Mutating a minibinder against ribosomal protein S14

Target, 30S ribosomal protein S14 from Bacillota: MAGKPIMPRKTAKQVEKENRERMEQAYKYARYCVQCGKRFYTNKANKMICGEWECEEKQQKQLLQARRTKERALRGAVK

Starting binder, 83 residues: MKEIIKEASKIFIEWLREGPEDPFDIEEGGVALLYALEKHPDLIDEMEEVLEVLREARESASEKTKEAYEFLIDLLEEIIRRA

This is the structural model for those sequences.
Amino acid sequence: MAGKPIMPRKTAKQVEKENRERMEQAYKYARYCVQCGKRFYTNKANKMICGEWECEEKQQKQLLQARRTKERALRGAVK
Amino acid sequence: MKEIIKEASKIFIEWLREGPEDPFDIEEGGVALLYALEKHPDLIDEMEEVLEVLREARESASEKTKEAYEFLIDLLEEIIRRA
């Protein structure tokens, strides 16, 4: 219907506030991602990164890098 | 970014003091933090504090988690040495 009014009853700030409150009720922790700085919510006490696909991919690469670093140290050690 | 990483260090330290028992959770959270610290070598005080707490946690660790703490200790010692 071409006559429909625009009815944004809420500002972007109000929408963000309501979403934040909803997420804070649903999740135990509110944090900032150490990869990208984005605010995220989680029930895992150890979670340091947000769930964005790019940050999850970096996390997996870092886990592999840490494993390879330890393996190289073990192979390089005479003892 | 520095302030976020400083806060994450405090969160990790507090969590370690709660006595976590899942070695994969320990490694997952620790690796994320340690590589973030690596990118900010001026946070050496935070690195040293995390290392101290990791060593304390290892001393009290169950057989389930001991290797996870040793893994993170070795990684952080290397990061500090290169810093």

The site on the target spans a strand-and-loop region around Arg31 and Val34, a loop carrying Lys44, Asn46 and Met48, and a helix including Gln59 to Lys70. The binder meets it with helices 1, 2 and 4. All structures and outcomes here are computed predictions, not measurements. Each trial mutates the parent, the best binder so far, and is compared with it.

Trial 1. Is V31L+K39L predicted to make this binder stickier to the target?

Result: No, it is predicted to be less sticky. On binder helix 2, Val31 rests against the target's Gln62 and Leu63, whereas leucine keeps only Leu63. Position 39 loses its faint contact with target Gln35. The longer side chain at 31 may fit poorly, but either mutation could be responsible.

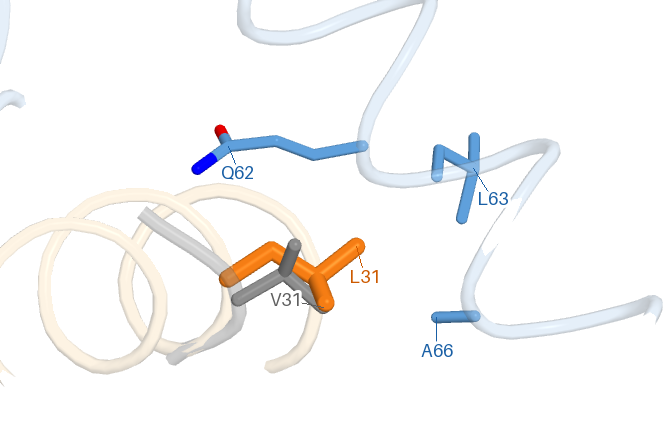
V31L beside target Gln62, Leu63 and Ala66, with the old side chain gray, the new one orange and target residues blue. Dashes in these pictures mark polar contacts in a single prediction; only those that persist from model to model count as bonds in the text.

Trial 2. Good or bad for predicted binding: I11L+F71W?

Result: Neither, in the model. Leucine at 11, on helix 1, meets target Arg31 as isoleucine does. On helix 4, tryptophan keeps Phe71's contacts with target Arg67 and Lys70 but loses Ala66. Binder Glu27 loses its salt bridge to target Arg67, perhaps offset by new packing elsewhere.

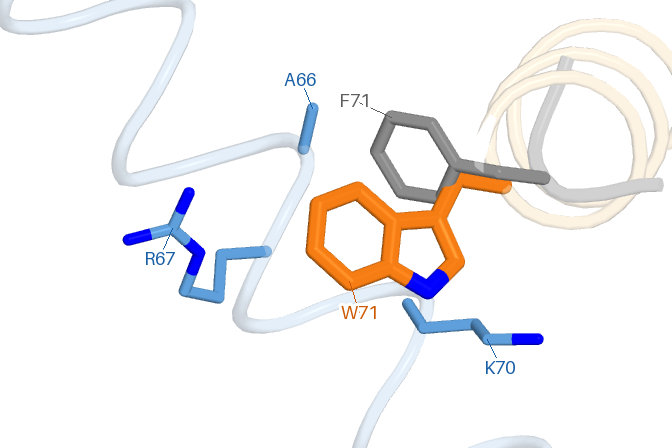
F71W with target Ala66, Arg67 and Lys70.

Trial 3. Which better describes A8V+Y35L: a stronger predicted binder than the parent, or a weaker one?

Result: A weaker one, and the model cannot place it reliably. In the parent, binder Ala8 grazes target Val34 and Met48, while Tyr35 lies along target Gln62, Gln65 and Ala66. Valine may crowd the first spot, or leucine may cover the second less well than a flat ring.

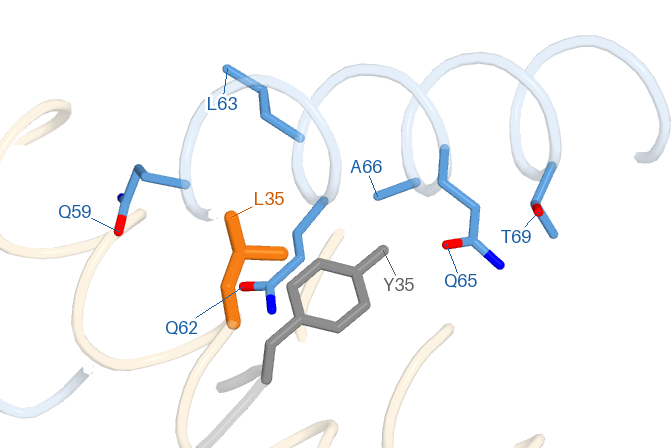
Y35L with target residues including Gln62, Gln65 and Ala66.

Trial 4. Does E28K+A32G improve or worsen predicted binding?

Result: It worsens it, leaving no dependable model of the complex. The parent's Glu28 forms a salt bridge with target Lys44, which a lysine would be expected to repel. Glycine removes the methyl group that Ala32 sets against target Met48 and may also loosen helix 2.

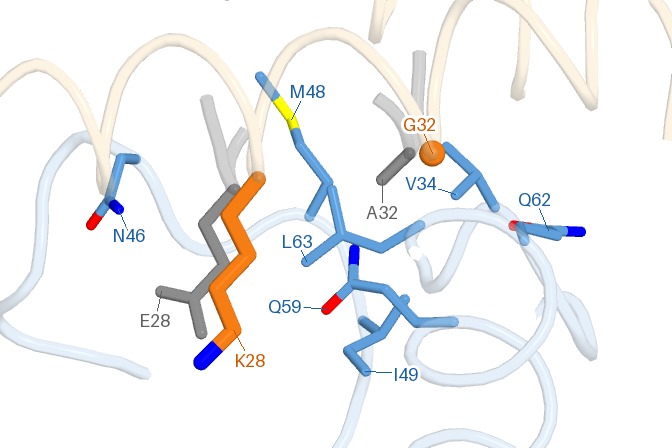
E28K+A32G with target residues including Asn46, Met48 and Gln59.

Trial 5. Does W15M+Y35V make the modelled binder stickier?

Result: No, it is modelled as less sticky. Methionine at 15 retains tryptophan's contacts with target Ala45 and Asn46. Valine at 35 reaches only target Gln62, giving up Gln65 and Ala66, and binder Asp25 loses its salt bridge to target Lys44. Reduced coverage of the target helix is a plausible cause.

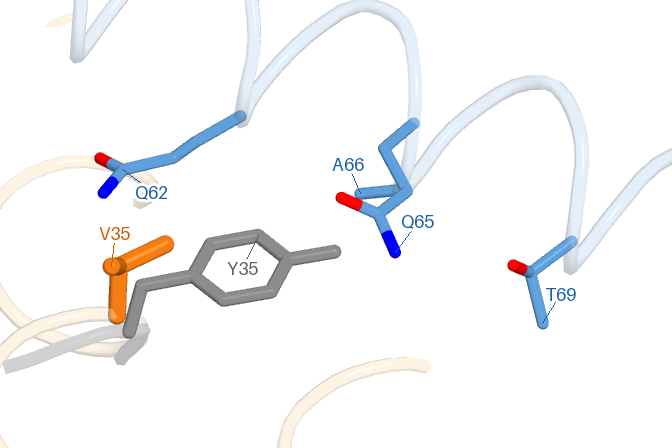
Y35V with target Gln62, Gln65, Ala66 and Thr69.

Trial 6. Is Y35D+A36K good or bad for computed binding?

Result: Bad, by a large margin, with no trustworthy bound structure. Aspartate replaces the binder's Tyr35 ring with a short, charged group, and lysine puts another charge where Ala36 touches the target's hydrophobic Val34. Burying either charge would probably be costly.

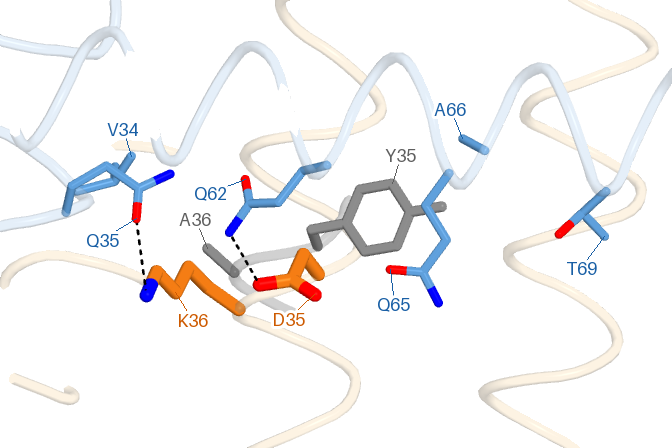
Y35D+A36K with target residues including Val34, Gln62 and Ala66.

Trial 7. Is F71N predicted to bind more strongly than the parent, or more weakly?

Result: Neither; predicted binding is equivalent. Asparagine gives up the ring's packing on target Ala66 and Arg67, but still touches Lys70 and now hydrogen-bonds to it. That bond may compensate, so position 71 does not seem to need an aromatic residue.

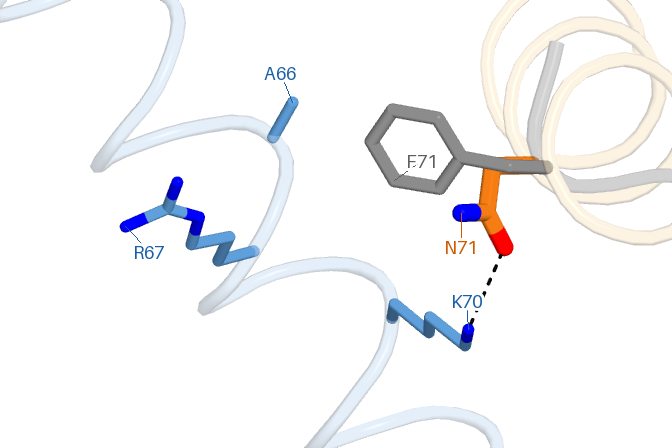
F71N with target Ala66, Arg67 and Lys70.

Trial 8. Is I11Y+A36I expected to improve or worsen binding?

Result: It is expected to worsen it. The binder's new Tyr11 and Ile36 keep their predecessors' target partners, Arg31 and Val34 respectively, while contacts elsewhere come and go. The extra bulk may be awkward, but the contacts give no clear explanation.

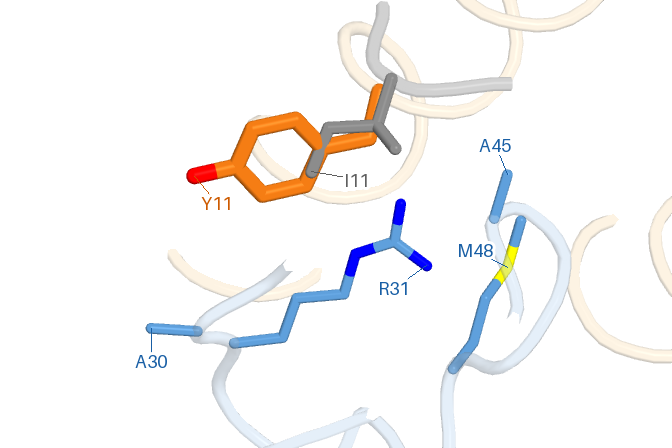
I11Y with target Ala30, Arg31, Ala45 and Met48.

Trial 9. Would A8S+G29I make the binder stickier in the model?

Result: No, less sticky, and its predicted placement is uncertain. Binder Gly29, on helix 2, skims target Asn46 and Met48, where a branched hydrophobic side chain may not fit. Serine at 8 also brings a polar group near target Val34 and Met48.

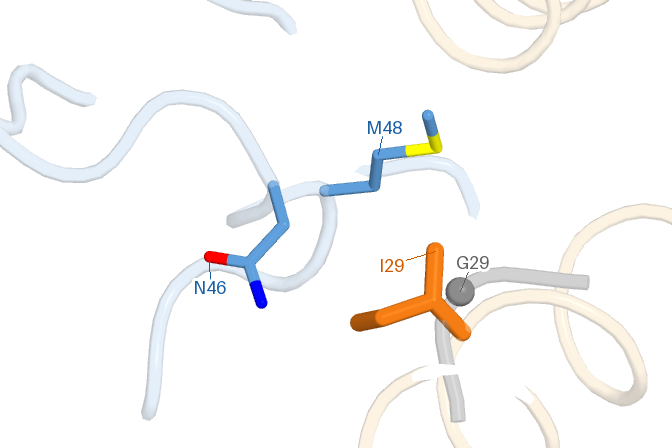
G29I with target Asn46 and Met48.

Trial 10. Good or bad for predicted binding: A8E+I11T?

Result: Bad, according to the model. Glutamate at 8 gains a salt bridge to target Arg31 and a hydrogen bond to the backbone of target Tyr32, and threonine at 11 still touches Arg31. However, binder Ile4 loses target Val34, and binder Ala32 loses target Met48. The polar gains may not repay the lost hydrophobic packing.

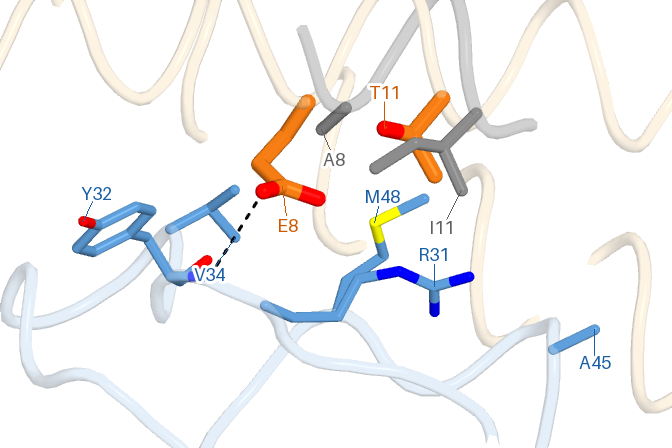
A8E+I11T with target residues including Arg31, Tyr32 and Val34.

Trial 11. Which better describes G29S+A32S: a stronger predicted binder than the parent, or a weaker one?

Result: A stronger one in the prediction, and it becomes the parent. Where glycine makes only slight contact, binder Ser29 hydrogen-bonds to both the side chain and backbone of target Asn46. Position 32 trades packing on target Met48 for a hydrogen bond to target Gln59. Small hydroxyl groups seem to reach these polar partners without crowding, though their separate contributions are unknown.

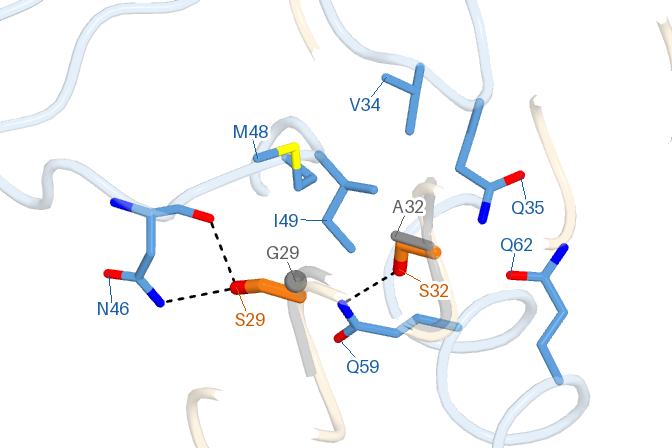
G29S+A32S with target residues including Asn46, Met48 and Gln59.

Trial 12. Does F71L improve or worsen modelled binding?

Result: It improves modelled binding and is carried forward. Leucine touches the same target residues as phenylalanine, Ala66, Arg67 and Lys70, while binder Tyr35 loses Ala66. The contacts do not explain the gain. Leucine may simply fit better than the rings while covering more surface than asparagine.

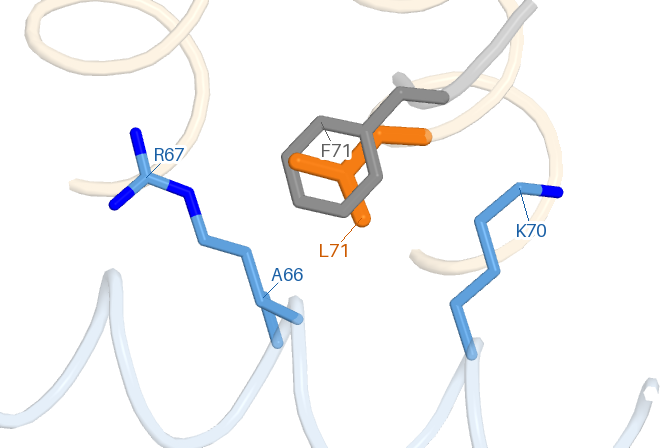
F71L with target Ala66, Arg67 and Lys70.

Trial 13. Is E38K+D74I predicted to make the binder stickier?

Result: Yes, it is predicted to be stickier, and both mutations join the parent. On helix 4, Asp74 forms a salt bridge with target Lys70; isoleucine instead nestles against Lys70 and the target's own Leu74. Hydrophobic contact may be worth more here than the charge pair. Position 38 has no lasting target contact before or after, though its charge reversal could contribute.

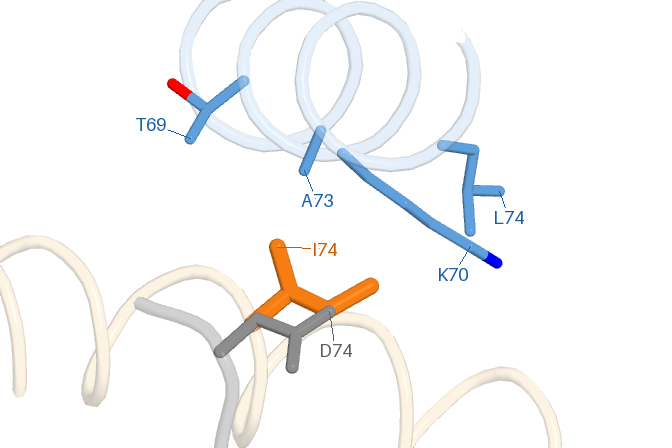
D74I with target Thr69, Lys70, Ala73 and Leu74.

Trial 14. Is I4L+I74G good or bad for computed binding?

Result: Bad, as computed. Leucine at 4 keeps target Tyr32 and exchanges Gly37 for Val34. Glycine at 74 loses isoleucine's contacts with target Lys70 and Leu74 and may destabilize helix 4. This fits a useful role for binder Ile74, without isolating it.

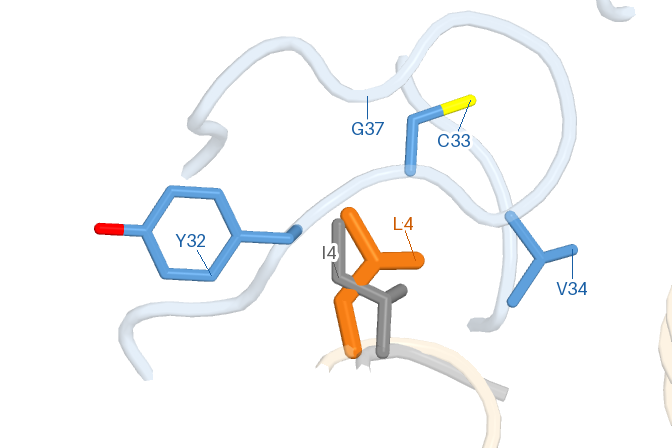
I4L with target Tyr32, Cys33, Val34 and Gly37.

Trial 15. Is I44V a stronger predicted binder than the parent, or a weaker one?

Result: Neither; it is predicted to bind equivalently, so the parent stays. Position 44 lies on binder helix 3, where neither side chain makes sustained contact with the target. Removing one carbon there apparently matters little.

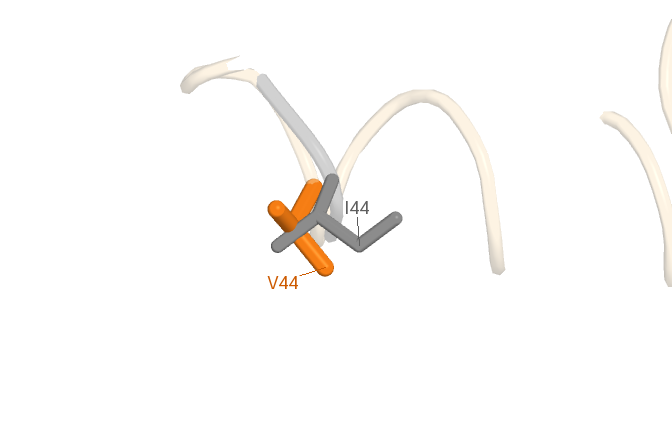
I44V, with no target residue near enough to draw.

Trial 16. Is S29D+L75S expected to improve or worsen binding?

Result: Neither; it looks neutral in the model and is not kept. Aspartate at 29 retains a hydrogen bond to target Asn46 and swaps serine's bond to the Asn46 backbone for one to the Met48 backbone. Position 75 only brushes target Ala66 and Thr69 either way. A short hydrogen-bonding side chain seems sufficient at 29.

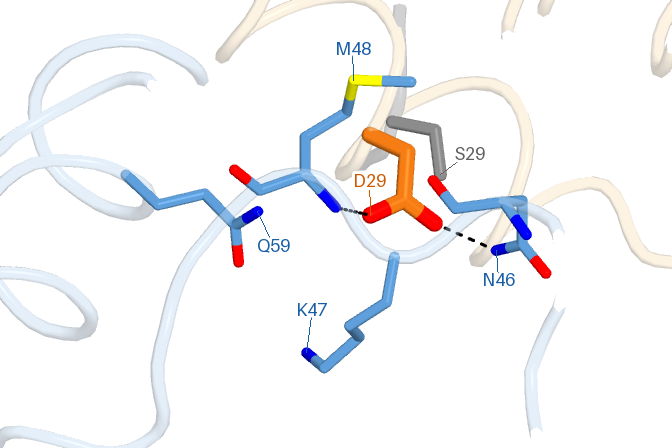
S29D with target Asn46, Lys47, Met48 and Gln59.

Trial 17. Does Y35F make the modelled binder stickier?

Result: No, it is modelled as about equally sticky, so tyrosine stays. Phenylalanine lies against target Gln62 and Gln65 just as tyrosine does, suggesting that the hydroxyl is dispensable. The ring may be what counts, although the leucine, valine and aspartate variants each carry a second mutation.

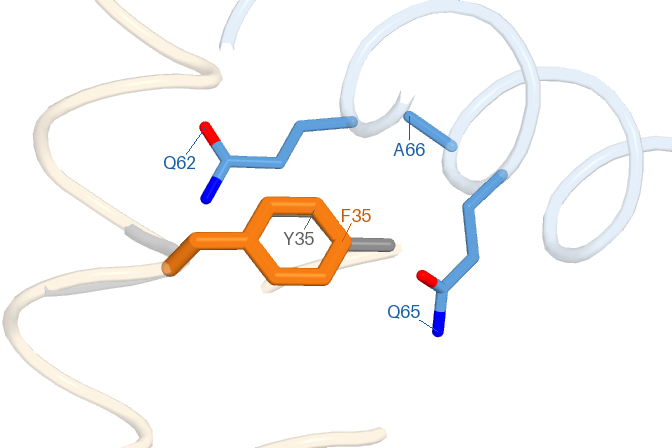
Y35F with target Gln62, Gln65 and Ala66.

The best design carries G29S+A32S+E38K+F71L+D74I. It is predicted to bind far better than the starting binder, and its interface is modelled with confidence.

Final binder: MKEIIKEASKIFIEWLREGPEDPFDIEESGVSLLYALKKHPDLIDEMEEVLEVLREARESASEKTKEAYELLIILLEEIIRRA

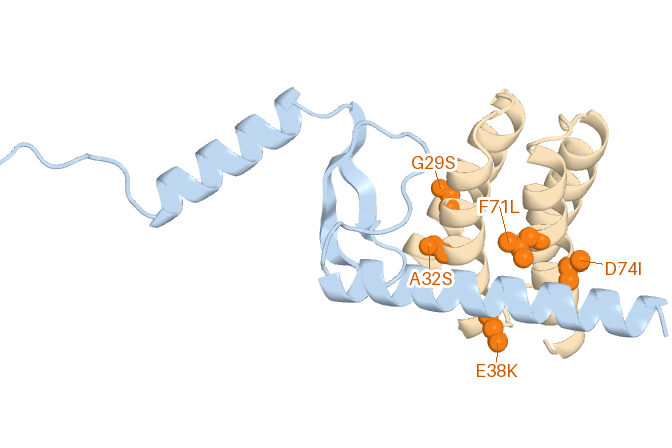
The final complex, with the target pale blue, the binder pale orange and side chains that differ from the start as orange spheres.

Against this target, the predictions favor small polar residues on binder helix 2: serine or aspartate at 29 for the target's Asn46, and serine at 32 for its Gln59. Along the target helix, they favor valine at binder position 31, an aromatic ring at 35, leucine at 71 and isoleucine at 74. The best design also keeps acidic Asp25 and Glu27, paired with target Lys44 and Arg67, along with Glu28 beside target Gln59. Its Ile4, Ile11, Phe12 and Trp15 cover the target's strand-and-loop surface.

The predictions argue against replacing the binder's small Ala8 and Ala36, losing the ring at 35, or placing lysine at 28, isoleucine at 29, or glycine at 32 or 74. Each of these warnings comes from paired mutations, so the blame on any single position remains tentative.